A tyrosine on a helix of the target lay against the first light-chain loop of the starting antibody Fv, at a site otherwise made largely of loops and dotted with lysines. The target was a rhodanese domain-containing protein from Nitrosopumilales. All structures and outcomes here were computed with a model and have not been checked by experiment.

Target: MKNSDTSFGLNESQLYDLIQHDGNLVICDLRKKEDFAKGHIKKSILVQYTEENLLDIPKLSKVVLISKDEEQSKKMSITLHSHNIDAYYLIGGIKNWSKGLYYTNISYVGTGYL

Starting Fv: VH: QVQLQESGPGLVKPSETLSLTCTVSGFPVSLDDWHWVRQAPGKGLEWLGVIELKLATGYNTPFTSRLTISVDTSKNQFSLKLSSVTAADTAVYYCAREDRNSNMHWGQGTLVTVSS VL: EIVLTQSPDFQSVTPKEKVTITCRASQSEEDDLHWYQQKPDQSPKLLIKHASQSVSGIPSRFSGSGSGTDFTLTINSLEAEDAATYYCQQDFNIPATFGQGTKLEIK

This is the structural model for those sequences.
């Protein structure tokens, strides 16, 4: 597959495959704490939507950004690439994710810092 | 090499709180997913809960009102508290590390008996 | 909650035979099915992850197959040390669940 200048999107199957095979994957959920608690992709971390939090990601990591739909995460993936971070987003956002979700009590959700 | 060691009292009275600690060496407790699993004598494995990277927790449904999993990063430990125990909570309790490649690394387990 | 049902519950087998253990899920879990071995008085040991992926340090005679709801663990040429209880486990959804176990004994 040729990597295009204009797209950092992953479809659901591609992300699922990365979760299984890439030990250096970091999945950053950009949503609100309440949304994360009600359902998130396993192994994802909640990250407050700021460039500063996302720039702490180790440079060799592949990063996948998750938002409700794809708009916020697509914009952030472009910003992170300008800082030499290998960043992607989930096409269609988490609302279209069908590969299982984890849940937690909102009082136990920490803020994800890397 | 990462090592996990469960510790806590082996005997707990009914209605009291069962408390166990898993001491982790060789890896920061803040970076992976950490599980508690138990096995009643002669029975199968029962998943209790997980504390995910950056302290998100998930619990098995029957335990949502009684179970707390927490972490102490300064001591590199994670802990289980199970309140209001009965004889049905007698089991070997295991802590386990799930790394980023989905490999599981288990402690030796510790028997906890709930008895008067 | 996803219920995992293993078959058989118990099997007595001769060394060097091929052994097949099945695990059926109550709903699709994609490839999020893992296999464990547990010997008496020992911690569980991961054998196969994600239905069919190998685990470092596990003998090549162990293999897994399946997807969705029907999964199989195969031991191609059973050895005496393989006498143990085997569990399937899913972590597709919270709560993670285990099958009831399959005990293998050597004749």
């Amino acid at each position: 597959m040729k990597n295009s200048d204009t797209s950092f999107g992953l479809n659901e199957s591609q992300l699922y495959d990365l979760i299984q095979h890439d030990g250096n994957l970091v999945i950053c959920d950009l949503r609100k704490k309440e949304d994360f608690a009600k359902g998130h992709i396993k192994k994802s971390i909640l990250v407050q939507y700021t460039e500063e939090n996302l720039l702490d990601i180790p440079k060799l990591s592949k990063v996948v950004l998750i938002s409700k739909d794809e708009e916020q995460s697509k914009k952030m993936s472009i910003t992170l690439h300008s800082h030499n971070i290998d960043a992607y987003y989930l096409i269609g956002g988490i609302k279209n994710w069908s590969k299982g979700l984890y849940y937690t009590n909102i009082s136990y959700v920490g803020t994800g810092y890397l | 090499q990462v090592q996990l060691q469960e510790s806590g009292p082996g005997l707990v009275k009914p209605s009291e709180t069962l408390s166990l600690t898993c001491t982790v060496s060789g890896f920061p407790v803040s970076l992976d997913d950490w599980h508690w699993v138990r096995q009643a004598p002669g029975k199968g494995l029962e998943w209790l809960g997980v504390i995910e990277l950056k302290l998100a927790t998930g619990y098995n449904t029957p335990f949502t009102s009684r179970l707390t999993i927490s972490v102490d990063t300064s001591k590199n430990q994670f802990s289980l508290k199970l309140s209001s125990v009965t004889a049905a909570d007698t089991a070997v309790y295991y802590c386990a590390r799930e790394d980023r490649n989905s490999n599981m690394h288990w402690g030796q387990g510790t028997l906890v008996t709930v008895s008067s | 909650e996803i219920v995992l049902t293993q078959s058989p519950d118990f099997q007595s087998v001769t060394p060097k035979e091929k052994v097949t253990i099945t695990c059926r899920a109550s709903q699709s879990e994609e490839d999020d099915l893992h296999w464990y071995q547990q010997k008496p008085d020992q911690s569980p040991k991961l054998l196969i992850k994600h239905a069919s992926q190998s685990v470092s340090g596990i003998p090549s005679r162990f293999s897994g197959s399946g997807s969705g709801t029907d999964f199989t663990l195969t031991i191609n040429s059973l050895e005496a040390e393989d006498a143990a209880t085997y569990y399937c486990q899913q972590d597709f959804n919270i709560p993670a669940t285990f099958g009831q176990g399959t005990k293998l004994e050597i004749k």

Residues are numbered sequentially along each chain, with H: and L: marking the binder's heavy and light chains and no prefix on the target.

The first mutant was H:A56L + L:N93F. The alanine had rested against F36, and the asparagine had hydrogen-bonded to the L101 backbone. By the model, the mutant was far less likely to bind, and it had no reliable pose. Either larger side chain may have crowded the interface, but their effects could not be separated.

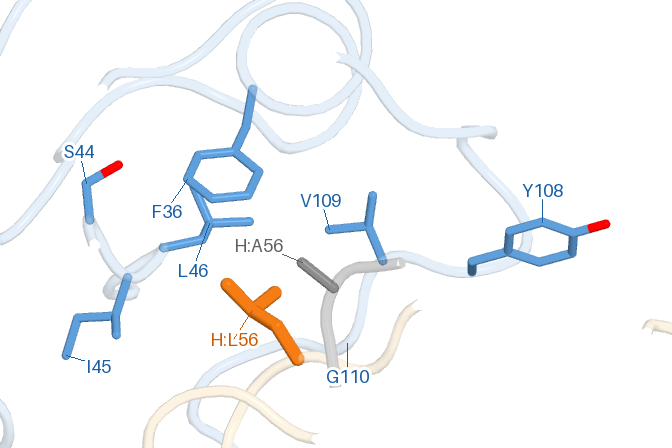
H:A56L is shown near F36, I45 and Y108, with the old side chain gray, the new one orange and target residues blue. In every panel, a dashed line is a polar contact in that particular model; only those that persist from model to model count as bonds in the text.

H:E52L replaced a CDR-H2 glutamate that hydrogen-bonded to H40 and the K43 backbone and touched Y102. This was expected to hurt badly. No convincing complex emerged, probably because a leucine side chain can make neither hydrogen bond.

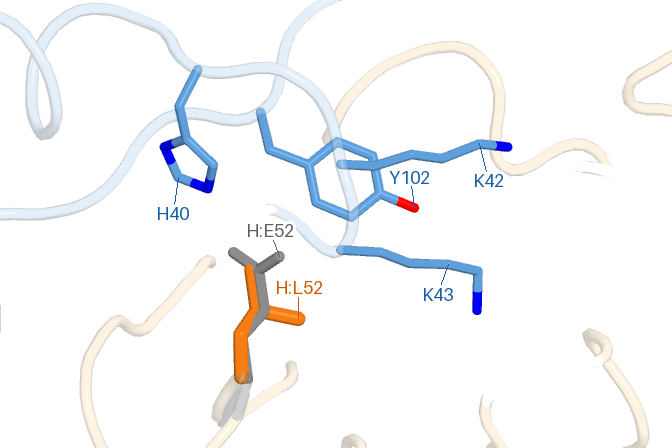
H:E52L is overlaid on the parent's pose beside H40, K43 and Y102.

In CDR-L3, L:F92H changed the ring lying against K99 and G100. The modelled interaction became much weaker, leaving the pose uncertain. Histidine is smaller and more polar, and may have covered this loop poorly.

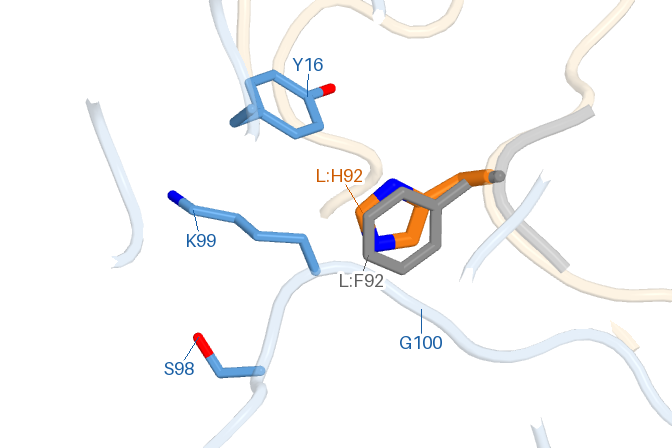
L:F92H is shown with K99 and G100.

L:D31R reversed the charge of a CDR-L1 residue whose backbone hydrogen-bonded to Y16. The modelled interaction became much stronger. Arginine kept that bond, lay against Y16, formed a salt bridge with D17 and hydrogen-bonded to Q20. Offering D17 a positive partner in place of another acid was the likely benefit. Elsewhere, H:D33 paired with K43 and L:D32 took over a bond to Q20 from L:Q53, while heavy-chain packing on F36 and Y108 was lost. This mutant became the parent.

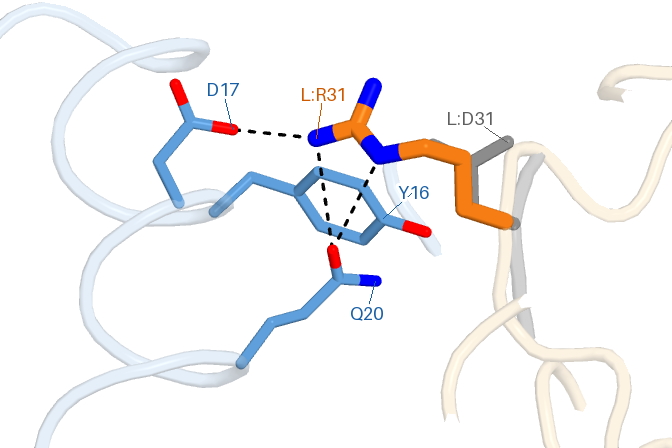
L:D31R is shown with Y16, D17 and Q20.

H:L55F + H:D99F altered two residues that only grazed Y108 and K43, respectively. The model made this pair far less likely to bind. H:F55 still only brushed Y108, H:F99 found no steady partner, and H:N101 traded its bond to G23 for contact with H21. The rings apparently added bulk without useful packing.

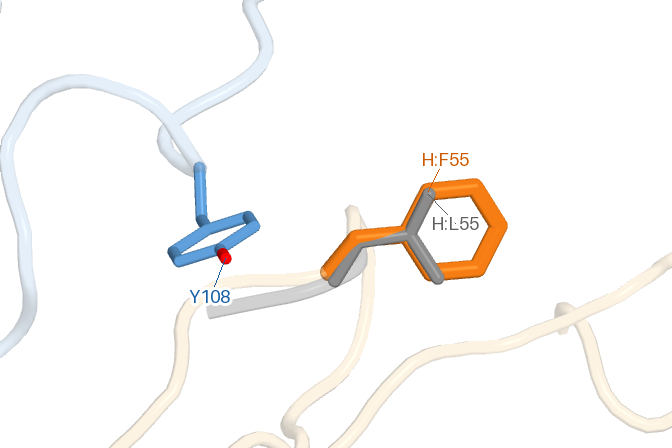
H:L55F is shown beside Y108.

H:K54Q removed the charge from a CDR-H2 residue lying against I45 and Y113. Predicted binding was essentially unchanged, and the parent was kept. In a shifted pose, glutamine touched I45 and L46 and hydrogen-bonded to the L46 backbone. Losses elsewhere, including the links from H:D33 and H:E52 to K43, may have cancelled that gain.

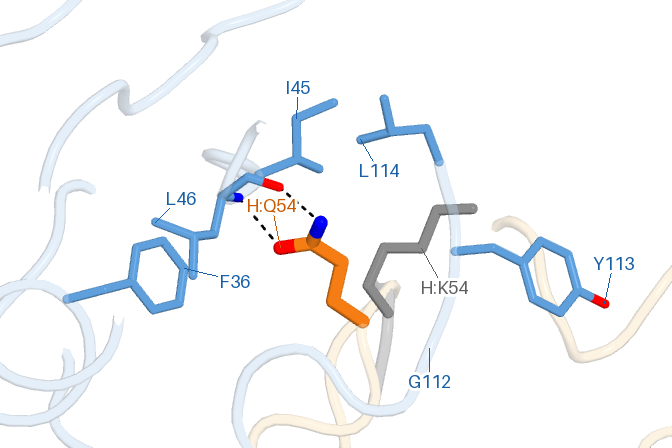
H:K54Q is shown among I45, L46 and Y113.

L:F92N put a small amide in place of the ring on K99 and G100. Binding became much less likely in the model, which could not place the Fv with confidence. Together with the histidine mutant, this suggested a need for a broad, nonpolar surface here.

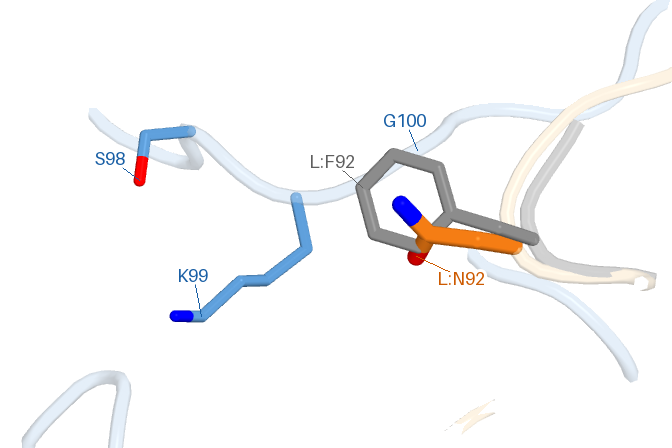
L:F92N is shown with S98, K99 and G100.

L:E30V replaced a glutamate that touched Y16 and K99 and formed a salt bridge with the latter. The mutation was expected to hurt greatly, and no dependable pose remained. Short, uncharged valine presumably supplied neither the reach nor the charge that suited K99.

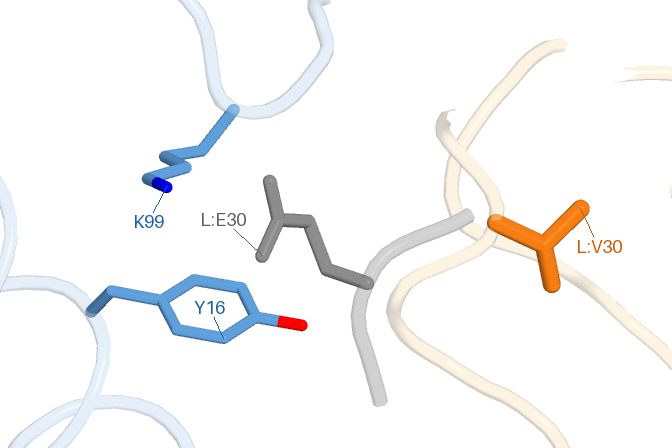
L:E30V is overlaid on the parent's pose near Y16 and K99.

H:R100Q + L:R31F exchanged two arginines, the first touching G23 and the like-charged K43, the second engaging Y16, D17 and Q20. The modelled interaction weakened sharply, with no settled pose. Any relief of repulsion near K43 may have been outweighed by losing the D17 salt bridge, though neither mutation was tested alone.

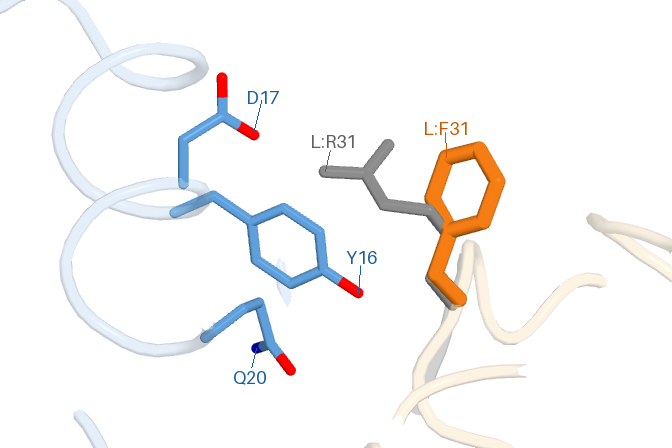
L:R31F is shown with Y16, D17 and Q20.

H:Y59M + L:R31W changed a tyrosine that skimmed Y108, along with the same light-chain arginine. This mutant was far less likely to bind, by the model, and its contacts could not be trusted. Tryptophan cannot form a salt bridge with D17, which offered one explanation, but the methionine may also have mattered.

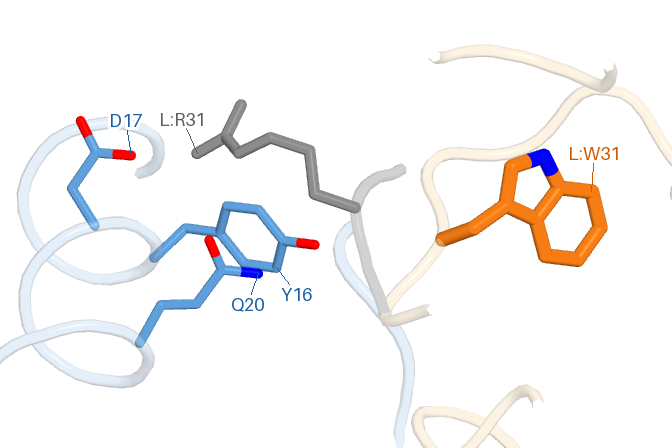
L:R31W is overlaid on the parent's pose beside Y16, D17 and Q20.

H:N101D + L:R31F replaced that arginine and a CDR-H3 asparagine bonded to the G23 backbone. The predicted interaction was much weaker. H:D101 kept the G23 bond, whereas L:F31 retained only its backbone bond to Y16. The links from H:D33 to K43 and L:D32 to Q20 also disappeared. Loss of L:R31 was common to these three mutants and thus the likeliest cause, although it was never isolated.

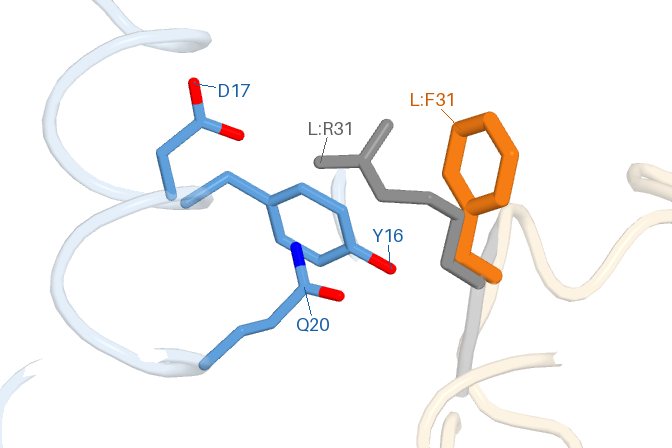
L:R31F, from the pair with H:N101D, is shown near Y16, D17 and Q20.

H:K54Q + H:L55G changed the lysine on I45 and Y113 together with the leucine at the edge of Y108. The pair was expected to help greatly. The pose shifted, H:Q54 again met I45 and L46 and bonded to the L46 backbone, and H:G55 scarcely reached S107. H:T57 gained a backbone-to-backbone hydrogen bond with N105, while H:D33 and H:E52 again lost their links to K43. Since H:K54Q alone had been neutral, the gain seemed to depend on glycine, by itself or with glutamine. Its flexibility may have let CDR-H2 settle against N105. Both mutations were carried into the new parent.

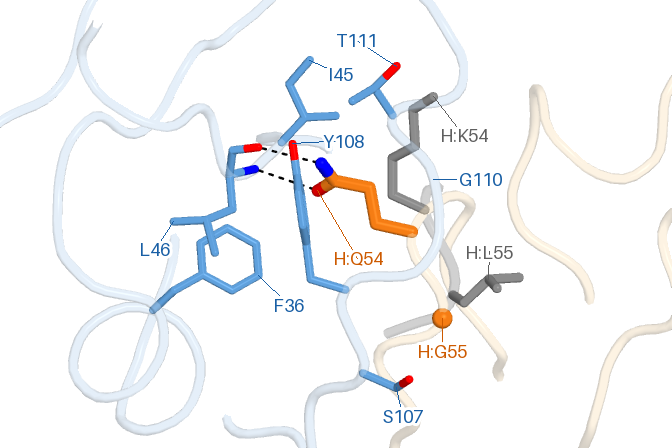
H:K54Q + H:L55G is shown with I45, L46, S107 and Y108.

H:T57S + L:K49H altered the threonine bonded to N105 and a framework lysine paired with D22. The modelled interaction got weaker. Serine preserved the backbone bond, but histidine only brushed Q20, and L:D32 and L:Q53 lost their hydrogen bonds to that residue. The missing D22 salt bridge was a plausible cause, though a cost from serine could not be excluded.

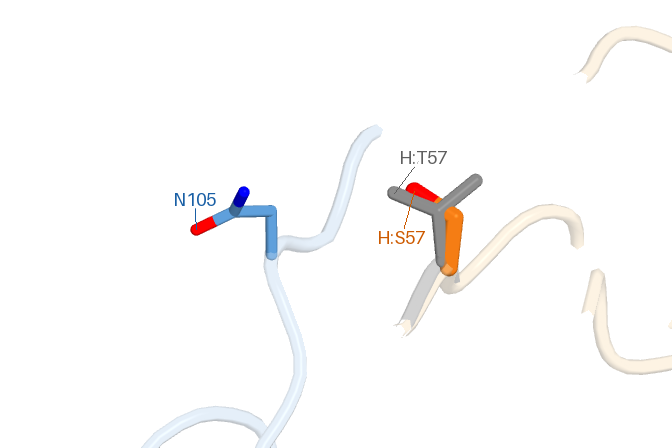
H:T57S is shown beside N105.

L:I94S shortened a CDR-L3 side chain resting on Y102. By the model, this mutant was less likely to bind. Serine still touched Y102 and added hydrogen bonds to the L101 and Y103 backbones. However, L:D91 lost its bond to Y102, and K42 switched its salt bridge from L:D32 to H:E98. The new polar contacts perhaps failed to repay this rearrangement and the smaller nonpolar surface.

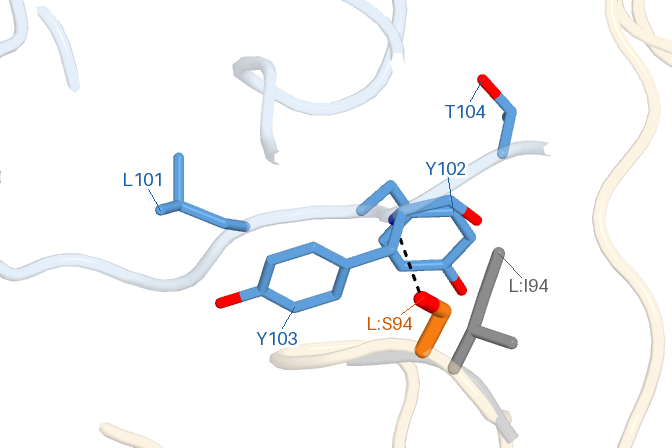
L:I94S is shown with L101, Y102 and Y103.

H:S102N + L:H50Y replaced a serine barely reaching K43 and a histidine that touched Q20 and bonded to its backbone. The modelled interaction stayed about level, so the parent stood. Asparagine hydrogen-bonded to K43 and the I19 and Q20 backbones, while tyrosine stayed against Q20 and bonded to K42. These gains may have been offset as L:R31 lost its packing on Y16 and L:D32 its bond to Q20.

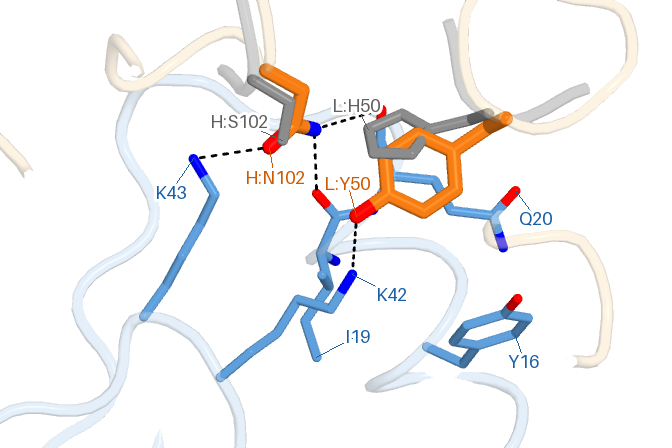
H:S102N + L:H50Y is shown among I19, Q20, K42 and K43.

The best design overall was L:D31R + H:K54Q + H:L55G, predicted to be far more likely to bind than the start.

Final Fv: VH: QVQLQESGPGLVKPSETLSLTCTVSGFPVSLDDWHWVRQAPGKGLEWLGVIELQGATGYNTPFTSRLTISVDTSKNQFSLKLSSVTAADTAVYYCAREDRNSNMHWGQGTLVTVSS VL: EIVLTQSPDFQSVTPKEKVTITCRASQSEERDLHWYQQKPDQSPKLLIKHASQSVSGIPSRFSGSGSGTDFTLTINSLEAEDAATYYCQQDFNIPATFGQGTKLEIK

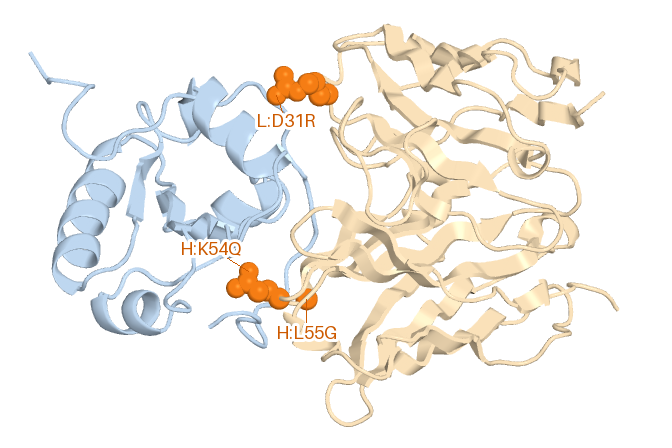
The whole final complex is shown with the target pale blue, the binder pale orange and side chains differing from the start as orange spheres.

The predictions favored matched charges: arginine at L:31 for D17, lysine at L:49 for D22, and acids at L:30 for K99, L:32 and L:91 for K42, and H:98 for K43, the last three supported by contacts alone. CDR-L1 gathered around Y16, H:E52 gave H40 a polar partner, and nonpolar L:F92 and L:I94 covered K99, G100 and Y102. In CDR-H2, the model preferred glutamine at H:54 together with glycine at H:55, with the loop bonding to the backbones of L46 and N105. It argued against trading charged contacts for hydrophobic ones, making the CDR-L3 packing residues small or polar, and, less certainly, adding bulk at the rim.